Interviewer: What is the target, and where does the binder sit on it?

Designer: It is the ribonuclease VapC from Actinomycetes. A 72-residue minibinder lays its second and third helices across the target's C-terminal helix and the loop before it, close to the N-terminus. Every structure and outcome here is computed, and none is measured.

Interviewer: The target sequence is: MALRIVVDPNVWIAALITDKDDAATVLVARAVLAGDVTAVVSPHLLAELASVLARPKLRRWITPEDAAALVSDLTAIGEPHADPADPPARCRDPKDDYLVALAEAAGALLVTGDGDLLEMEGPKPPTVTPRGLLELLRP

The starting binder, our first baseline, is: FPIMNRKEALKALKEIKAVIAEAEKGKATKKQRKKLIKAFKLLISLLDQHPNDKEIDDIGWELLYRVVKKFH

Folding the sequences together gives this model.
């Protein structure tokens, strides 16, 4: 199956912070890193992920080594895609416009827990929670 | 999923649309959710089989959007 996804950086953060190894964010992260689903990446997405993981307030949960390993792994295994130029203003938080545009251009599902993104109008990108994605992937 | 020509794909999309519309009438039942998962997988397959068909693409992505909303 040629399903492609764009994973909201906040899903990666949630997966790294939780102590629950069966959390939906953890299971999605494992599926991506195992190659069970294709994660689309772009220069902006990887830079944003690296920036967020570098925040000092996250050091209690995320070592610099874990952050670097994740970005390196995603750079290596992700399907590269160019960032769309001049993303349309679609999001309440304009910093998310690039992410929505990337998912739409790549023909991918956007995977997020953010209610604003989940309630976004229009057929592209289809947007789903980590839990919803896992349910849709069940045999 | 089998390879479907354009006519077969459009017929499948019509049937998927009916499954989705029924599930949208209320909270999807367990049986309806299983049908939606099957519809999801078929939609992905049809979009892969017909990447340059604008009609199939437009319908397929719209139905995909409606399916995944039931899994929020």
């Amino acid at each position: 199956m040629a399903l492609r996804i764009v994973v909201d950086p906040n899903v990666w953060i949630a997966a790294l912070i939780t102590d629950k190894d069966d959390a939906a964010t953890v299971l999605v992260a494992r599926a991506v890193l195992a190659g069970d689903v294709t994660a689309v990446v772009s220069p902006h997405l990887l830079a944003e992920l690296a920036s967020v993981l570098a925040r000092p307030k996250l050091r209690r949960w995320i070592t610099p080594e874990d952050a670097a390993a994740l970005v390196s792994d995603l750079t290596a295994i992700g399907e590269p895609h160019a960032d769309p130029a001049d993303p349309p203003a679609r999001c309440r938080d304009p910093k998310d416009d690039y992410l929505v545009a990337l998912a739409e251009a790549a023909g991918a599902l956007l995977v997020t827990g953010d209610g604003d993104l989940l309630e976004m109008e229009g057929p592209k990108p289809p947007t789903v929670t980590p839990r919803g994605l896992l349910e849709l992937l069940r045999p | 999923f089998p390879i479907m020509n354009r006519k077969e794909a459009l017929k499948a999309l019509k049937e998927i649309k009916a499954v989705i519309a029924e599930a949208e009438k209320g909270k999807a039942t367990k049986k309806q959710r299983k049908k939606l998962i099957k519809a999801f997988k078929l939609l992905i397959s049809l979009l892969d089989q017909h990447p340059n068909d604008k009609e199939i693409d437009d319908i397929g992505w719209e139905l995909l959007y409606r399916v995944v909303k039931k899994f929020h």

If the binder's Lys41Glu variant were made, would it lose grip on the target?

Designer: Yes, its predicted grip loosens greatly. Lys41, on helix 2, hydrogen-bonds to the backbone of target Arg138, and with glutamate the binder has no reliable placement. A carboxylate cannot donate a hydrogen bond as lysine does, which may explain the loss.

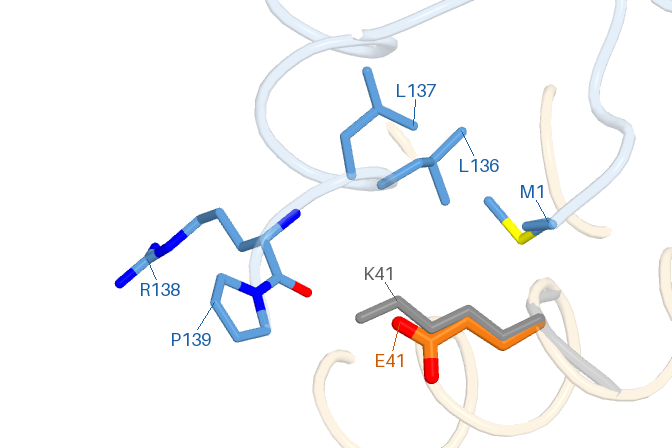
Lys41Glu overlaid on the baseline pose, with the old side chain gray, the new one orange and target residues, including Arg138 and Pro139, blue. In every panel, a dashed line is a polar contact in that particular model; the text goes by what most predictions agree on, which may be fewer bonds.

Interviewer: A colleague thinks His72Leu binds more poorly than the baseline. Is that true?

Designer: Yes, it is predicted to bind far more poorly. His72, the binder's last residue, rests against target Leu118 and hydrogen-bonds to the backbone of Thr127. Leucine's side chain cannot form such a bond, perhaps why no convincing complex emerges.

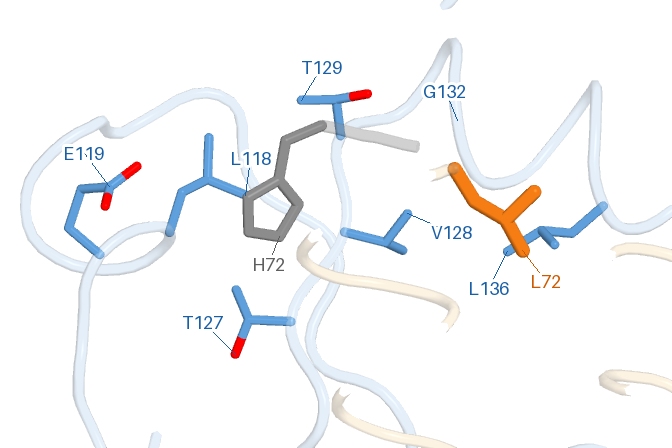
His72Leu overlaid on the baseline pose, near target Leu118 and Thr127.

Interviewer: Tighter or looser binding after Ile37Trp?

Designer: Much looser, in the prediction. Ile37, on helix 2, fits against Glu135 and Leu136 of the target's last helix. With tryptophan the binding position becomes uncertain, probably because the ring is too bulky for that space.

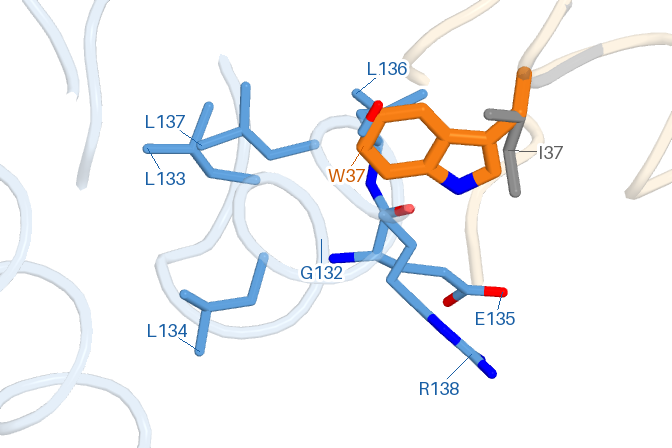
Ile37Trp overlaid on the baseline pose, beside target Glu135 and Leu136.

Interviewer: Would ordering His72Ile give me a better binder?

Designer: No, expect a far worse one, with no settled placement. Like leucine, isoleucine offers a nonpolar surface to target Leu118 but cannot replace histidine's bond to Thr127. Both results suggest that this position needs a hydrogen-bonding group.

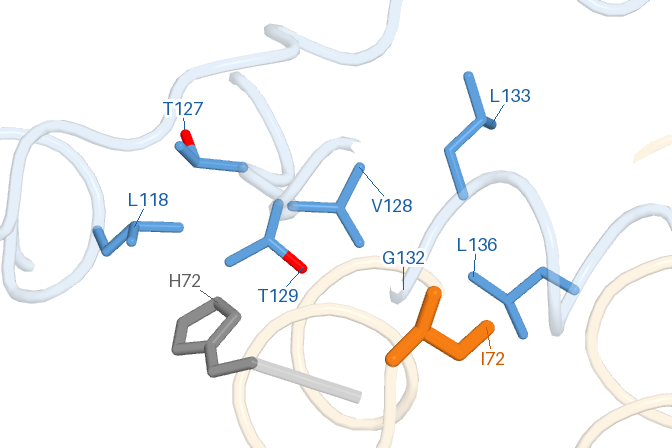
His72Ile overlaid on the baseline pose, near target Leu118, Thr127 and Val128.

Interviewer: What's the verdict on Trp61Leu/Leu64Val?

Designer: Strongly unfavourable for predicted binding. On helix 3, Trp61 covers target Gly107, Lys124 and Pro126, and Leu64 also meets Pro126. The variant has no dependable pose. Shrinking both side chains probably uncovers the proline, though this step cannot divide the blame.

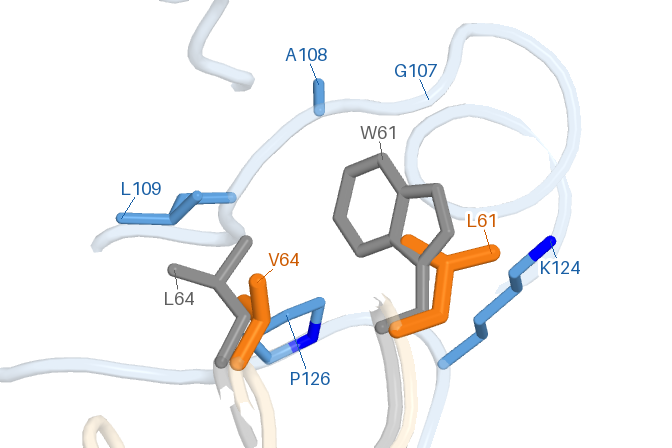
Trp61Leu/Leu64Val overlaid on the baseline pose, with target Gly107, Lys124 and Pro126.

Interviewer: Any binding benefit from Phe40Val?

Designer: None, it is a large predicted liability. Phe40 reaches from helix 2 into a hydrophobic patch of target Leu3, Leu109 and Leu136. Valine is presumably too short to span those leucines, and the binder no longer docks convincingly.

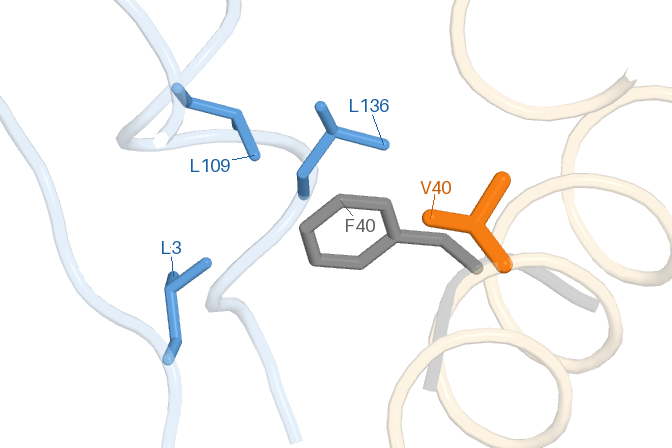
Phe40Val overlaid on the baseline pose, among target Leu3, Leu109 and Leu136.

Interviewer: Would the binder lose grip with Asp48Phe?

Designer: Yes, its modelled grip loosens sharply, and its placement becomes unclear. Asp48, on helix 2, only grazes target Ala2, so the contacts do not explain a loss this large.

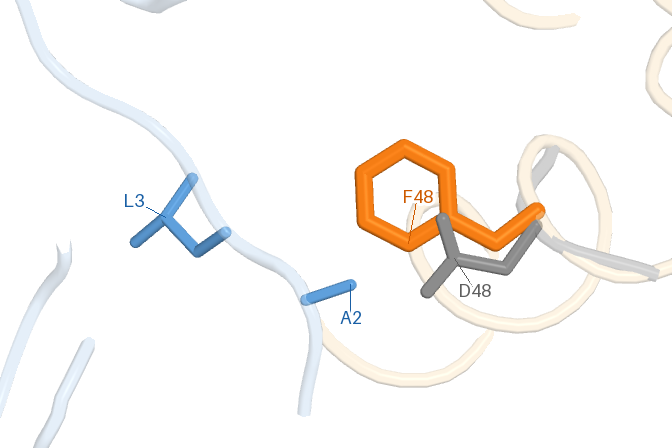
Asp48Phe overlaid on the baseline pose, near target Ala2 and Leu3.

Interviewer: My colleague suspects that Phe71Tyr weakens binding. What is your opinion?

Designer: The prediction agrees, by a wide margin. Phe71, on helix 3, lies against target Gly132, Glu135 and Leu136, while the tyrosine variant finds no clear pose. Glycine lets a ring come close to the helix, possibly leaving no room or partner for an added hydroxyl.

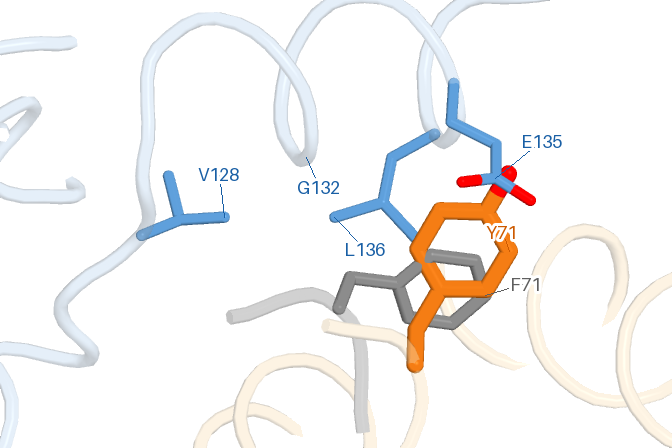
Phe71Tyr overlaid on the baseline pose, against target Gly132, Glu135 and Leu136.

Interviewer: Is binding tighter or looser with His72Arg?

Designer: Tighter, as computed, so it joins the baseline. Arginine keeps histidine's contact with target Leu118 and hydrogen-bonds to that residue's backbone, whereas histidine bonds to Thr127. A long hydrogen-bond donor seems to suit this spot. The binder's Tyr65 also gains a bond to the backbone of target Gly122, which may contribute.

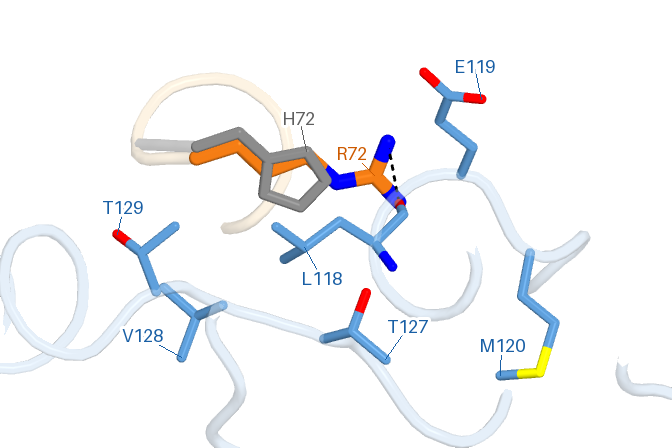
His72Arg with target Leu118, Glu119 and Thr127.

Interviewer: If I order Arg33Lys on that baseline, do I get a better binder?

Designer: No, a far worse one is predicted. Arg33, on helix 2, forms a salt bridge with target Glu135, which lysine hardly reaches. Tyr65 also loses its bond to target Gly122. The charge is unchanged, so arginine's length and broad guanidinium group probably matter.

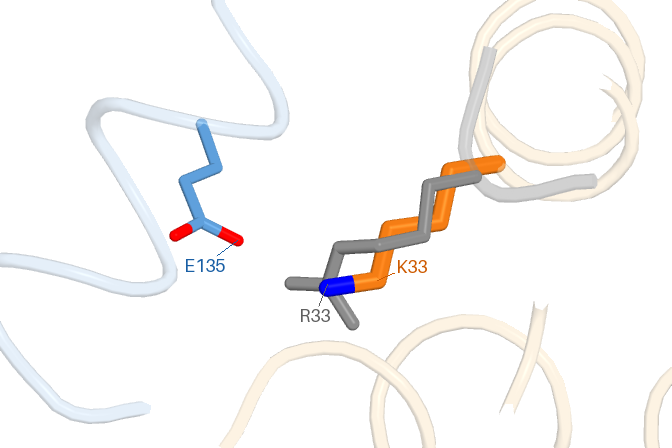
Arg33Lys beside target Glu135.

Interviewer: How do you judge Trp61Ile?

Designer: Unfavourable, with much weaker predicted binding and no trustworthy pose. Isoleucine probably cannot cover target Gly107, Lys124 and Pro126 as the flat indole does. Leu64 is intact in this step, so replacing Trp61 is enough to do the damage.

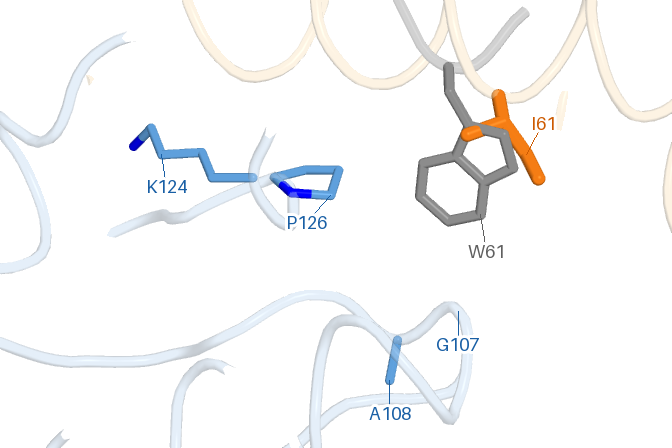
Trp61Ile with target Gly107, Lys124 and Pro126.

Interviewer: Does Ala21Glu/Tyr65Trp bring any benefit?

Designer: Yes, a predicted benefit, and both substitutions enter the baseline. Position 21, on helix 1, makes no lasting target contact before or after. On helix 3, Trp65 gives up tyrosine's bond to target Gly122 but still lies against Gly122 and Pro123, adding Glu121 and Pro126. That wider coverage is the likelier cause, though this step alone cannot separate the two.

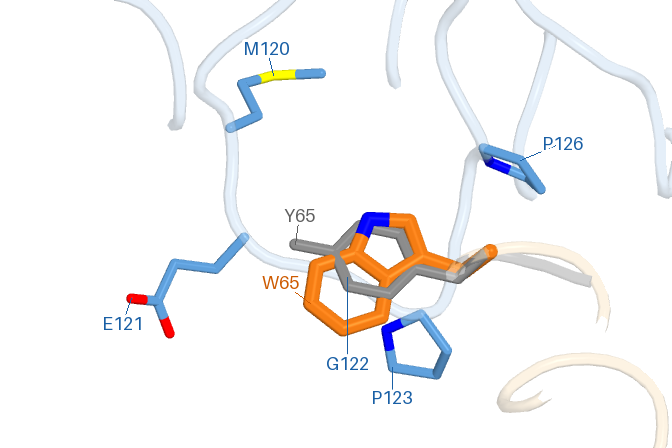
Tyr65Trp with target Glu121, Gly122, Pro123 and Pro126.

Interviewer: Would the reversal Trp65Tyr, keeping Glu21, lose grip?

Designer: Yes, the predicted grip loosens. Tyrosine hydrogen-bonds to target Glu121 and the backbone of Gly122, but loses tryptophan's contact with Pro126. This isolates a contribution from Trp65 and suggests that coverage is worth more here than those bonds.

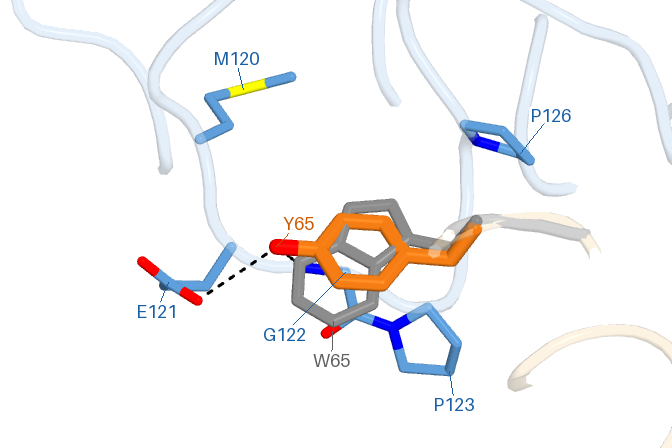
Trp65Tyr with target Glu121, Gly122, Pro123 and Pro126.

Interviewer: My colleague expects Trp65Phe to bind more poorly than the baseline. Do you agree?

Designer: Yes, computed binding is weaker. Phenylalanine keeps the contacts with target Glu121, Gly122 and Pro123 but, like tyrosine, misses Pro126. The larger double ring appears necessary to reach both prolines, and Trp65 stays.

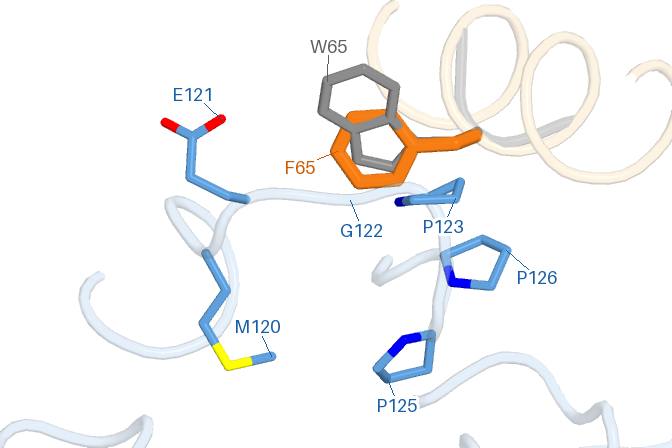
Trp65Phe with target Glu121, Pro123 and Pro126.

Interviewer: Tighter or looser after Asp57Asn?

Designer: Tighter in the prediction, and it is carried forward. Asp57, on helix 3, forms a salt bridge with target Lys124, whereas asparagine has no persistent target contact. A bond that Arg72 makes in the baseline to the backbone of target Thr127 also disappears. These contacts do not explain the gain.

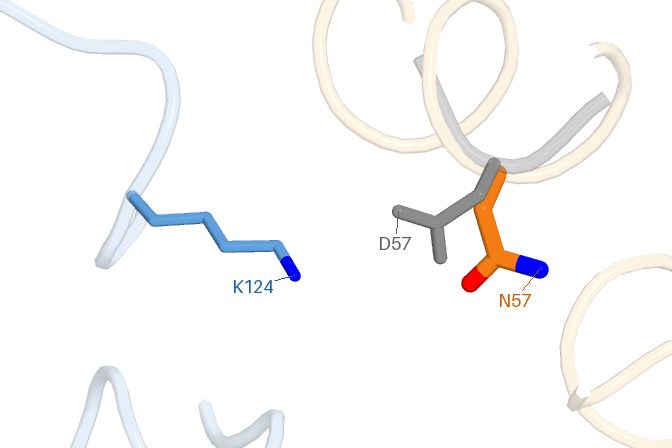
Asp57Asn beside target Lys124.

Interviewer: Would ordering Ile44Met improve on the binder I have now?

Designer: No, it is predicted to be a worse binder. Both side chains touch target Leu3 from helix 2, so the contacts show no cause. Methionine's flexibility may make it costlier to hold in place.

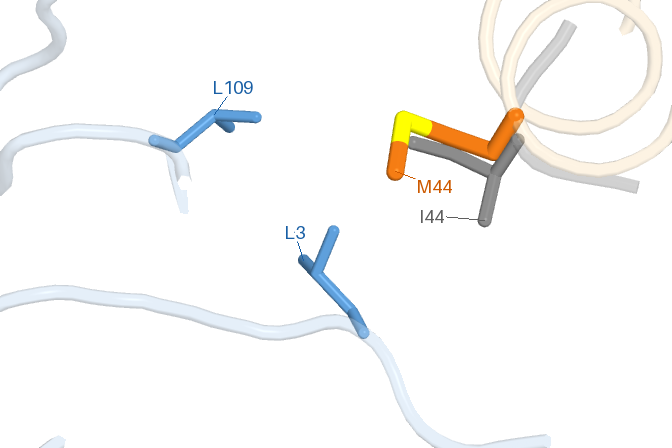
Ile44Met with target Leu3 and Leu109.

Interviewer: What's the verdict on Val67Lys/Phe71Ser?

Designer: Very unfavourable, with far weaker modelled binding and no definite placement. Val67, on helix 3, only brushes target Leu136, while Phe71 covers Gly132, Glu135 and Leu136. Serine removes the ring and lysine brings a charge near a hydrophobic surface. Either or both could be responsible.

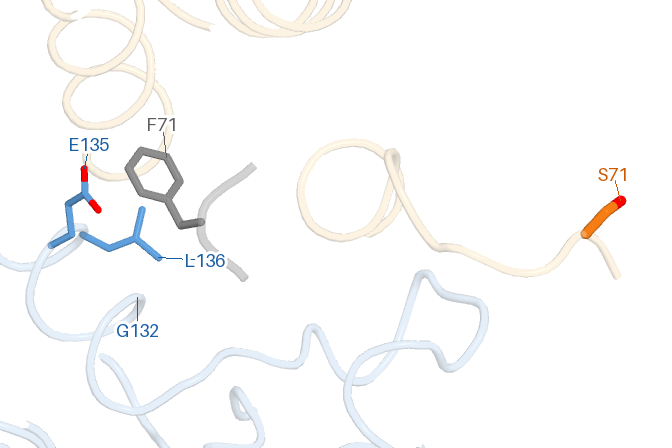
Phe71Ser overlaid on the baseline pose, with target Gly132, Glu135 and Leu136.

Interviewer: Any binding benefit from Trp61Glu/Phe71Lys?

Designer: None, the predicted harm is large and the pose unresolved. Trp61 on the target's loop and Phe71 on its last helix both give way to charged side chains. Lost aromatic packing is a plausible cause, though their shares cannot be separated.

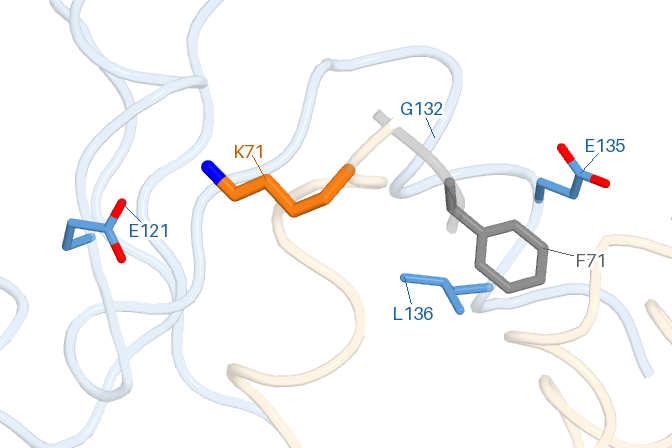
Phe71Lys overlaid on the baseline pose, with target Gly132, Glu135 and Leu136.

Interviewer: Which design comes out best overall?

Designer: The one carrying Ala21Glu/Asp57Asn/Tyr65Trp/His72Arg. It is predicted to bind far better than the start, with a confidently modelled interface.

Its sequence is: FPIMNRKEALKALKEIKAVIEEAEKGKATKKQRKKLIKAFKLLISLLDQHPNDKEINDIGWELLWRVVKKFR

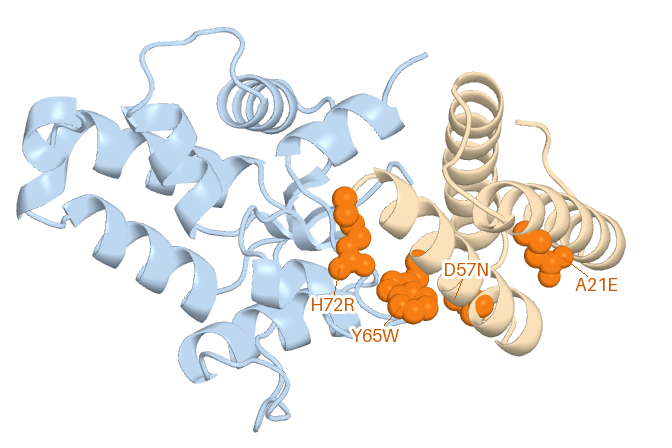
The whole final complex, with the target pale blue, the binder pale orange and the side chains of Ala21Glu/Asp57Asn/Tyr65Trp/His72Arg as orange spheres.

Interviewer: So what does this target want from a binder?

Designer: The predictions favour closely fitted nonpolar side chains over two neighbouring surfaces. Around target Leu3, Leu109 and the last helix, they favour phenylalanine at binder positions 40 and 71 and isoleucine at 37 and 44. On the target's proline-rich loop, they favour tryptophans at 61 and 65, which join Leu64 and Val68 around target Pro126.

At the edges they favour long hydrogen-bond donors: Arg33 for target Glu135, Lys41 for the backbone of target Arg138, and Arg72 for that of target Leu118. Asparagine does better than aspartate at 57 despite the lost salt bridge, while Glu21 has no demonstrated benefit of its own.

They argue against shrinking the aromatic residues or swapping them for charged ones, and against tyrosine at 71, tryptophan at 37, glutamate at 41, phenylalanine at 48 and aliphatic residues at 72. Even conservative substitutions, such as lysine at 33 or methionine at 44, weaken predicted binding, so shape and reach appear to matter alongside chemical class.